# Substitutions in a nanobody designed against the trigger factor PPIase domain

The target is the FKBP-type PPIase domain of trigger factor from Thermus thermophilus.

Target sequence: KDHLFVRTEEGAEFPIDLAKALPHVREALLGKKAGDVVMVPVLNDKGEKVREVRTEVLEVKTLKLP

Starting nanobody, numbered sequentially along the chain: EVQLQASGGGFVQPGGSLRLSCAASGYTLSTITVGWFRQAPGKEREFVSAITSRRGDNTYYADSVKGRFTISRDNSKNTVYLQMNSLRAEDTATYYCAPDLSSRGTSSLGEYAYWGQGTQVTVSS

Predicted structure:
Amino acid sequence: KDHLFVRTEEGAEFPIDLAKALPHVREALLGKKAGDVVMVPVLNDKGEKVREVRTEVLEVKTLKLP
Amino acid sequence: EVQLQASGGGFVQPGGSLRLSCAASGYTLSTITVGWFRQAPGKEREFVSAITSRRGDNTYYADSVKGRFTISRDNSKNTVYLQMNSLRAEDTATYYCAPDLSSRGTSSLGEYAYWGQGTQVTVSS
Repeated sequence: KDHLFVRTEEGAEFPIDLAKALPHVREALLGKKAGDVVMVPVLNDKGEKVREVRTEVLEVKTLKLP
Repeated sequence: EVQLQASGGGFVQPGGSLRLSCAASGYTLSTITVGWFRQAPGKEREFVSAITSRRGDNTYYADSVKGRFTISRDNSKNTVYLQMNSLRAEDTATYYCAPDLSSRGTSSLGEYAYWGQGTQVTVSS
């Protein structure tokens, strides 16, 4: 299970646990590795894509299971 | 642990107050726009409030909470707070915080990256 540490085009940096990500965010980031630039879709309440956010994957960390 | 963690929930009487916290360990919140959402059993998750980080300290509120709830940021404690006053039975819900992908502070659920664990707020009636 992977946590991706990302930087968005607005400069926000935070981790995303792919298991807890919204489905459209997970689908965009699944399989990506450090250095990849991903256009992550943003959806409205009807589920329609209204924009994309340019997102750089800074790190990929594997979650250690108990 | 790595995701934003909401805390501070509890049981209160109508008219009471609670302050919720949204905190992170291992990275700073100062660059992150944070949104609060809530979900009662059997209902859709709904927007409560958001605070931006990079375009000034803009705050946004759902109409149902305006005048009663106040969102704030304390960067020295790496925490965003939601002060909830004049609580009502209909405020009973699990409350969640999450980072905003586009940093716009909108009410759209699809703009936020993930859902972490929430904190339960119960207003007895």

All structures and binding outcomes here come from computation, not experiment.

## CDR3 near target L22 and H24

Trial 1 makes L109->G and G110->E in the starting design, which is the first template. According to the prediction, the pair makes the binder worse at holding the target. Binder L109 and G110 form backbone hydrogen bonds with target D45 and with target H24 and L43, respectively. E110 keeps the H24 bond and packs against H24 and L43, but the D45 and L43 bonds disappear, as does one from binder W115 to target K20. These losses probably outweigh new packing of binder L101 on target F14, and the template stays.

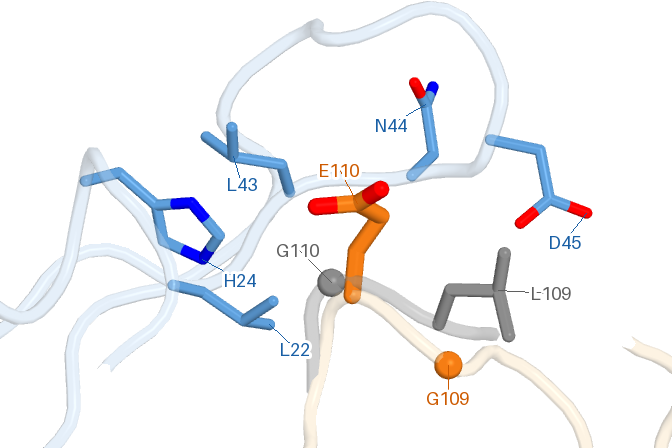
L109->G and G110->E near target L22, H24, L43, N44 and D45, with old side chains gray, new ones orange and target residues blue. Dashes in these pictures mark polar contacts in a single prediction; the text goes by what most predictions agree on, which may be fewer bonds.

Trial 2 introduces D100->G and L109->F. With both present, the binder's hold is predicted to tighten. F109 keeps the backbone bond to target D45 and adds packing on target L22, a hydrophobic partner suited to its ring. D100 has no steady contact, and G100 only grazes target F14. Binder S102 and S103 also gain hydrogen bonds to target R51 and E10, respectively. Neither substitution can be credited alone, and both enter the template.

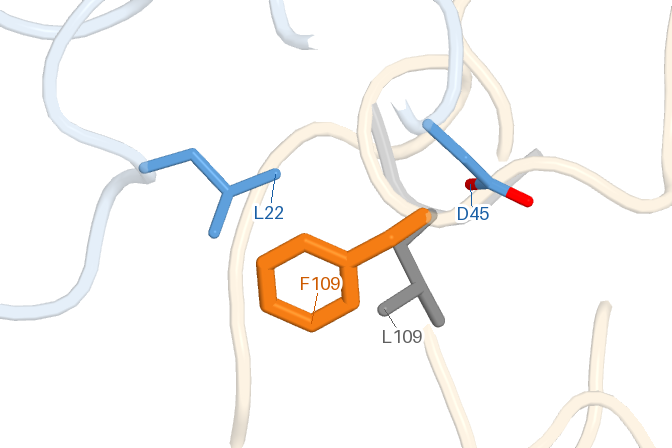
L109->F beside target L22 and D45.

## The surface around target F14 and V42

Trial 3 combines L101->E and A113->V, which greatly impair predicted binding. In the template, L101 packs on target V40 and V42, while A113 rests on target F14 and I16 and pairs its backbone with L22. The variant has no reliable bound structure. A charge among valines or a branched side chain in alanine's small space could be responsible. Both are discarded.

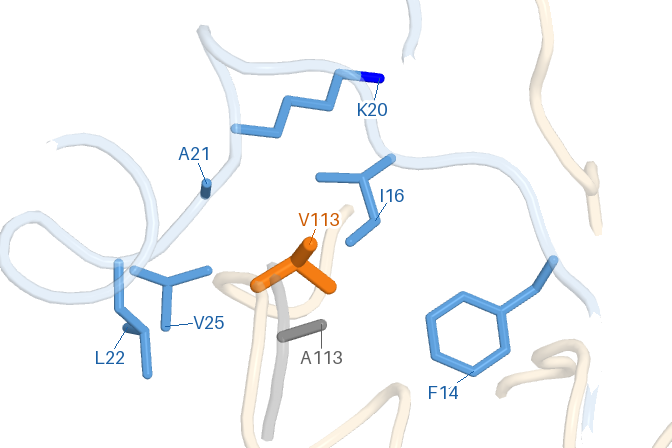
A113->V among target F14, I16, A21, L22 and V25.

In trial 4, I32->L and L101->I make the binder far worse at holding the target, according to the prediction. I32, in CDR1, packs on target A12 and F14, and L101 on the target valines. Although these swaps only move a branch point, the variant cannot be placed with confidence. Shape may matter as much as hydrophobicity at one or both sites, and the template is retained.

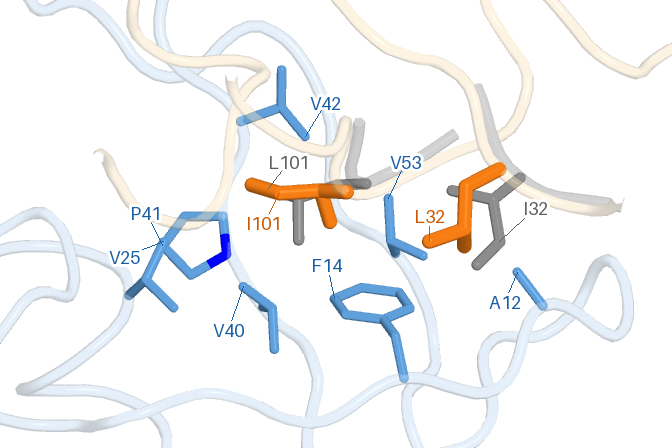
I32->L and L101->I near target A12, F14, V25, V40 and V42.

Trial 5 introduces I32->V, G110->D and A113->Q. With these present, the predicted hold loosens sharply, and no dependable complex emerges. Valine shortens the side chain facing target F14, aspartate adds charge where the binder backbone meets target H24 and L43, and glutamine brings a long polar group toward target I16. Any of these could be costly, and none is kept.

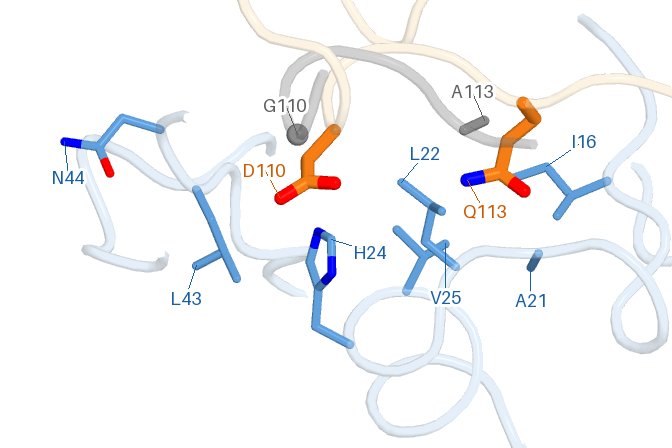
G110->D and A113->Q near target I16, L22, H24, V25 and L43.

Trial 6 makes E111->G alone, which improves predicted binding. The template's glutamate packs on target V42 and forms a salt bridge with target R51, whereas glycine only brushes target V42 and L43. The contacts do not explain the gain. Perhaps glycine relaxes the loop, or spares the cost of holding a charge against a hydrophobic surface. G111 joins the template.

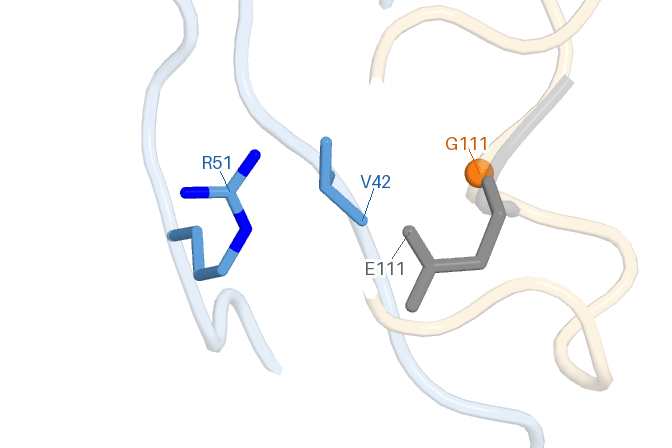
E111->G beside target V42 and R51.

Trial 7 pairs P99->R with Y114->Q. According to the prediction, they leave the binder far worse at holding the target, with no trustworthy bound arrangement. P99 packs on target F14, and Y114 on target K20. Both rings give way to flexible polar side chains, which may sacrifice packing and loop shape. The template is unchanged.

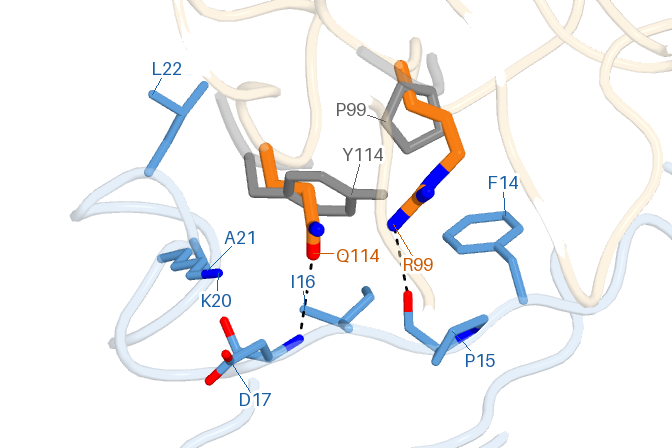
P99->R and Y114->Q near target F14, P15, D17 and K20.

Trial 8 makes I32->A and restores leucine with F109->L. Together they are expected to loosen the hold greatly. A32 loses the packing on target F14 and only skims target A12. L109 makes marginal contact with target L22 and D45, losing the packing on the first and the backbone bond to the second. Smaller side chains seem to leave these surfaces poorly covered, though each one's share is unknown. Neither is kept.

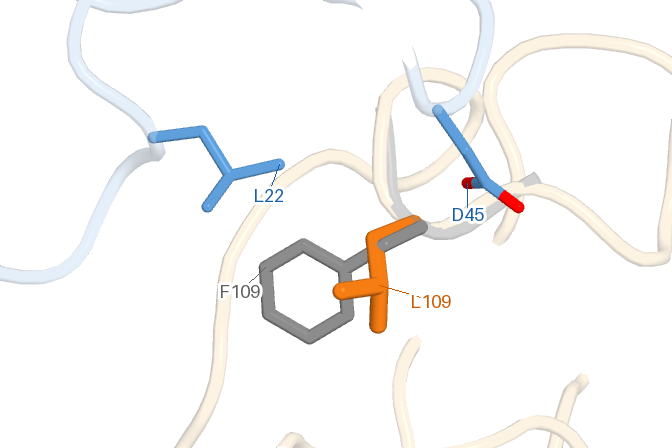
F109->L beside target L22 and D45.

In trial 9, L101->F and S102->G have essentially no effect on predicted binding. Where leucine packs on target V40 and V42, phenylalanine reaches target F14, I16, V25, V40 and V53. S102 touches target E10, R51 and V53 lightly, and G102 retains only slight contact with E10. The hydrophobic patch appears to have room for a ring, but the pair brings no net gain, so the template stands.

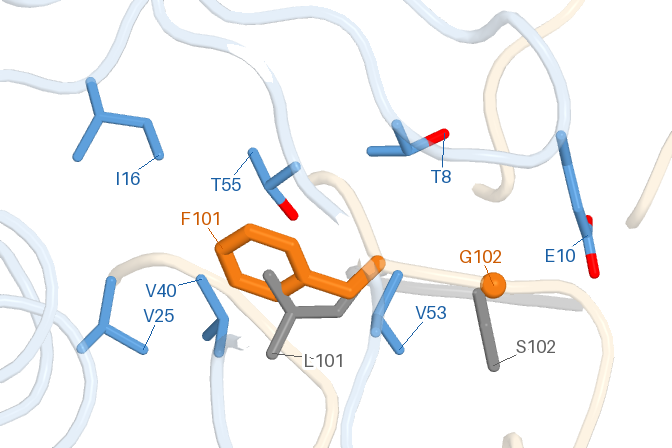
L101->F and S102->G near target E10, I16, V25, V40 and V53.

## CDR3 along target L43 to D45

Trial 10 introduces S108->T and Y112->P, which the prediction says make the binder far worse at holding the target. S108 lies loosely against target L43, N44 and D45, and Y112 against target L22 and V25. The variant yields no convincing complex, which such light contacts do not explain. Proline could distort the backbone between binder G110 and A113, both hydrogen-bonded to the target. The pair is dropped.

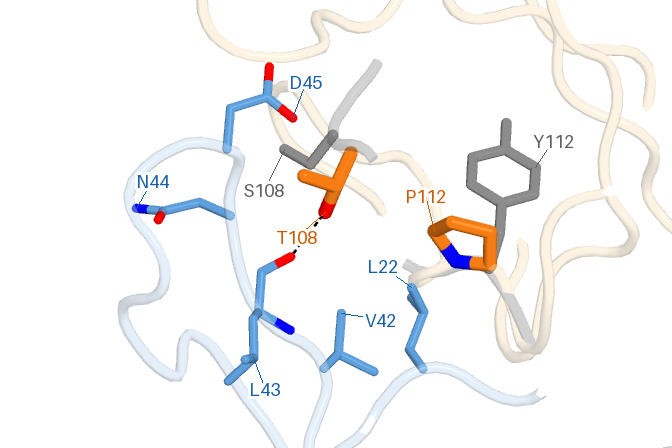
S108->T and Y112->P near target L22, V42, L43, N44 and D45.

Trial 11 combines T106->L and S108->Y. With both present, the predicted hold tightens. Tyrosine packs on target N44 and V50, where serine offered only glancing contact with the L43 to D45 stretch. Position 106 has no steady target contact before or after. The ring's greater reach is the likelier cause, although it is not tested alone, and both substitutions pass into the template.

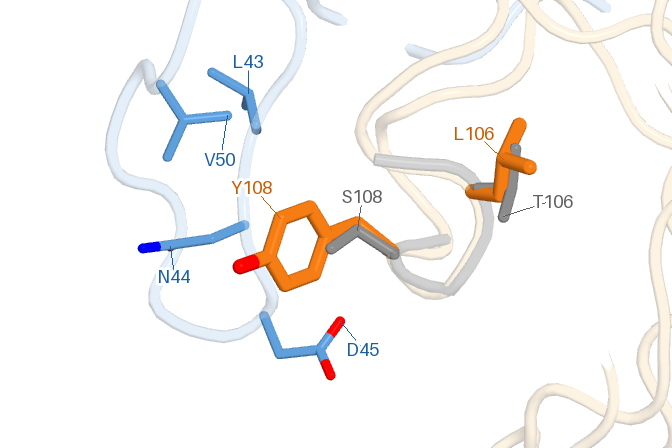
T106->L and S108->Y near target L43, N44, D45 and V50.

In trial 12, S107->N, G110->F and Y114->E severely impair predicted binding, leaving the binder without a reliable placement. In the template, S107 grazes target D45, G110 bonds through its backbone to target H24 and L43, and Y114 packs on target K20. A ring at 110 may crowd that close backbone approach, and glutamate removes the aromatic surface at 114. The causes cannot be separated, and the template stays.

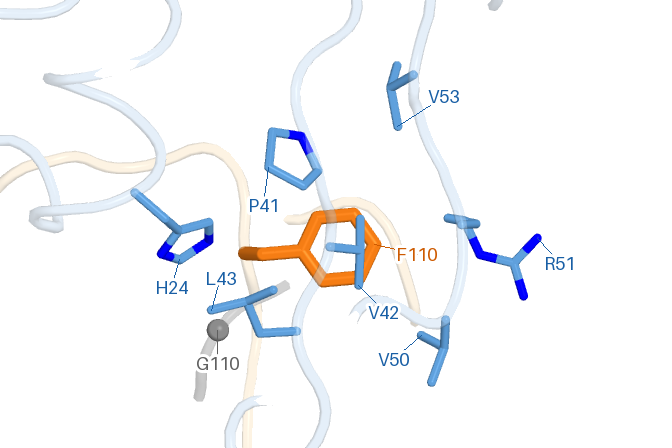
G110->F, laid onto the template's pose, near target H24, P41, V42 and L43.

## The loops around target E10 to P15

Trial 13 makes T28->S in CDR1, with R54->S and D57->G in CDR2. According to the prediction, these make the binder better at holding the target. Position 28 just brushes target E13 in either form. R54 bonds to the backbone of target E10 in the starting design, but in this template neither it nor D57 has a steady contact, and their replacements gain none. Binder T31 acquires a hydrogen bond to the backbone of target E13, suggesting an indirect adjustment of CDR1. All three are carried forward.

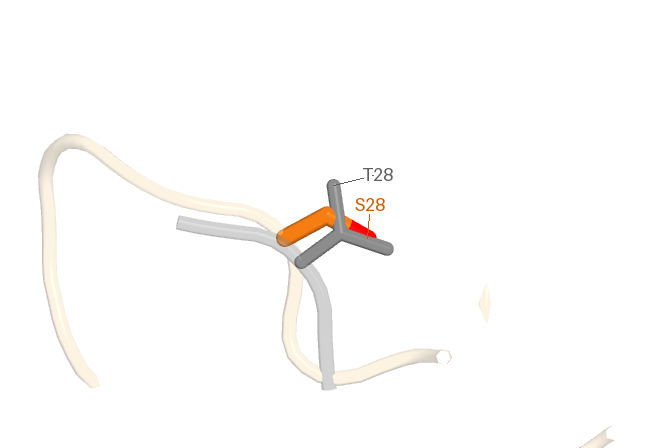
T28->S, with no target residue close enough to be drawn.

Trial 14 introduces P99->V, S103->N and Y114->F. With these present, the hold is predicted to loosen greatly. V99 still packs on target F14. N103 keeps the backbone bond to target E10 but replaces serine's side-chain hydrogen bond with packing. F114 settles on target D17, whereas Y114 here lightly touches target P15, K20, A21 and L22. Binder Q3 loses its packing on D17 and its bond to the P15 backbone, and binder T31 its bond to target E13. These scattered losses probably outweigh new packing of binder Y108 on target L43. None of the substitutions is kept.

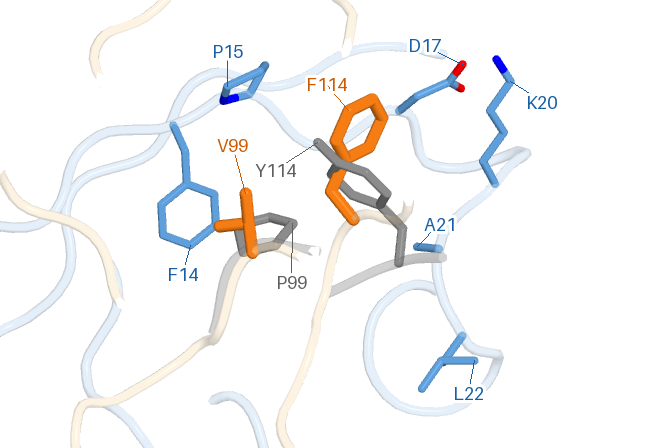
P99->V and Y114->F near target F14, P15, D17, K20 and L22.

In trial 15, S28->K, G100->L and Y112->T strongly impair predicted binding. Before and after, position 28 has only faint contact with target E13, position 100 with target F14, and position 112 with target L22 and V25. The contacts therefore offer no explanation, and a change in the loops' own stability is one possibility. The template is retained.

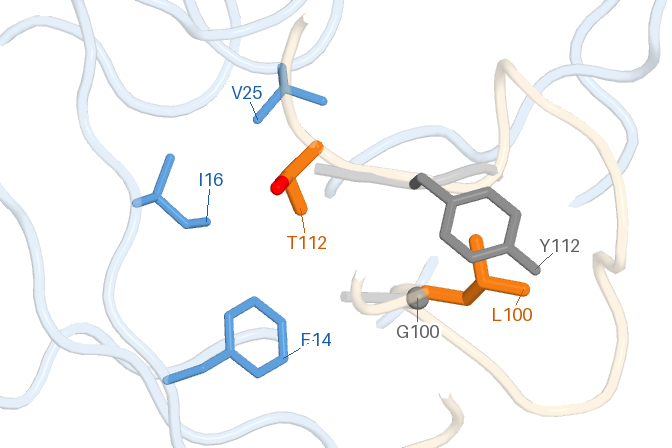
G100->L and Y112->T near target F14, I16 and V25.

Trial 16 pairs S102->L with Y112->I. The prediction has them making the binder far worse at holding the target, with no credible bound structure. In this template S102 hydrogen-bonds to target E10, which leucine's side chain cannot do. Since the glycine variant of trial 9 was tolerated in an earlier template, added bulk may matter more than the missing hydroxyl. Losing Y112, despite its slight contact with target L22 and V25, could equally be the cause. Both are discarded.

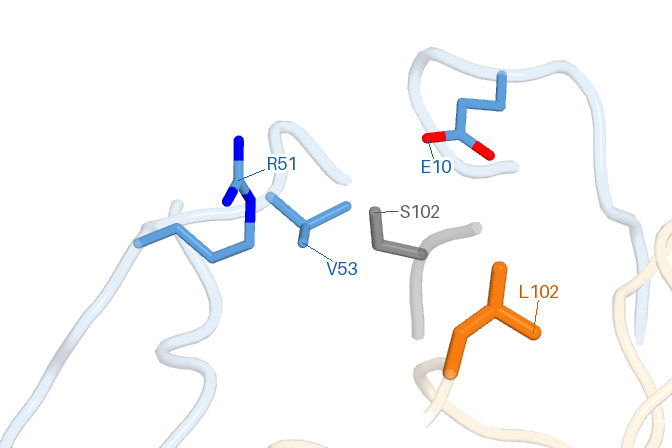
S102->L, laid onto the template's pose, near target E10, R51 and V53.

## CDR3 between target N44 and H24

Trial 17 makes S107->T and restores serine with Y108->S. With both present, the predicted hold loosens. Position 107 stays at the fringe of target D45. S108 packs on target N44 but lacks tyrosine's contact with target V50. Binder F109 regains its backbone bond to D45, while binder S102 loses its bond to target E10. Together with trial 11, this suggests that reaching V50 helps, and the template stands.

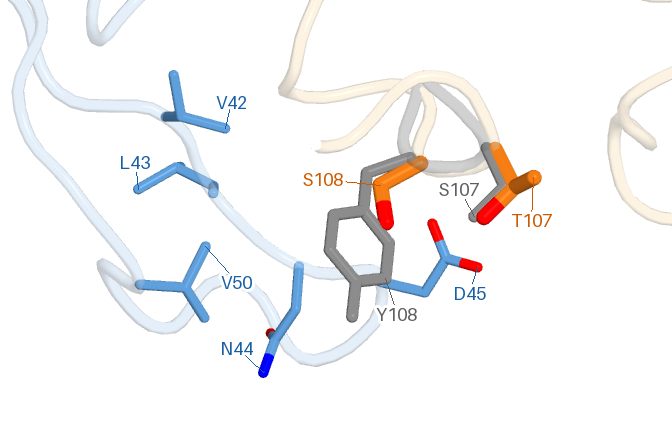
S107->T and Y108->S near target L43, N44, D45 and V50.

In trial 18, G110->F and Y112->M greatly impair predicted binding, and no dependable complex forms. Phenylalanine again adds bulk where glycine's backbone meets target H24 and L43, while methionine removes the ring lying loosely by target L22 and V25. Every variant that changes either position is predicted to bind less well, though always with other substitutions present. The pair is not adopted.

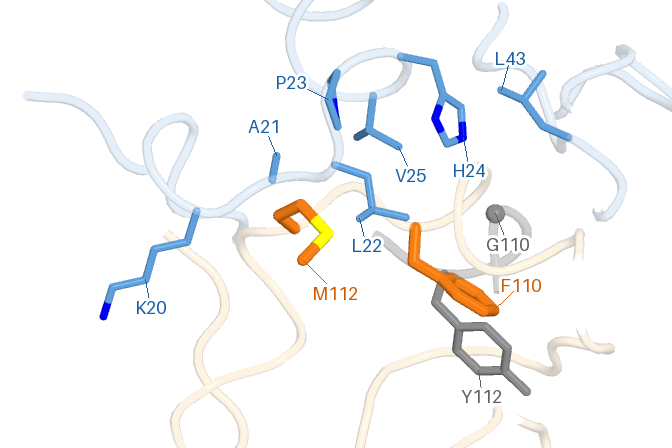
G110->F and Y112->M, laid onto the template's pose, near target L22, H24, V25 and L43.

## What the target asks of a binder

The best design is the template from trial 13, carrying T28->S, R54->S, D57->G, D100->G, T106->L, S108->Y, L109->F and E111->G. Its interface is modelled with confidence, and it is predicted to bind far better than the starting design.

Final sequence: EVQLQASGGGFVQPGGSLRLSCAASGYSLSTITVGWFRQAPGKEREFVSAITSSRGGNTYYADSVKGRFTISRDNSKNTVYLQMNSLRAEDTATYYCAPGLSSRGLSYFGGYAYWGQGTQVTVSS

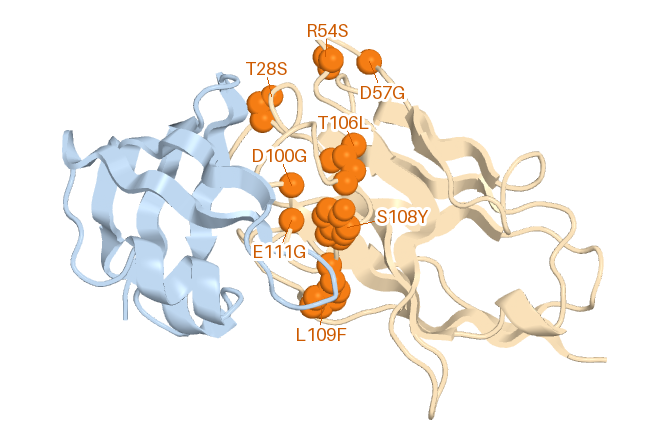
The whole final complex, with the target pale blue, the binder pale orange and side chains that differ from the start as orange spheres.

The predictions favor closely fitted hydrophobic cover of target F14, supplied by binder Y27, I32, P99 and a small A113. Binder L101 covers target V25, V40 and V42, and phenylalanine also appears tolerable there. Aromatic side chains are favored at binder 108, reaching target N44 and V50, and at 109, which joins W115 on target L22.

The favored polar contacts rely heavily on backbone. Binder G110 bonds to target H24 and L43, A113 to target L22, and Q3 and T31 to the backbones of target P15 and E13. Small serines at binder 102 and 103 engage target E10. Glycine is preferred to glutamate at 111 despite the lost salt bridge, the only preference established by a single substitution.

The remaining cautions come from combined substitutions and are less certain. The predictions argue against any added side chain at binder 110, larger ones at 113, charge at 101, and bulk at 100 or 102. They also disfavor replacing I32 or P99, or the tyrosines at 112 and 114, even though those tyrosines touch the target only lightly.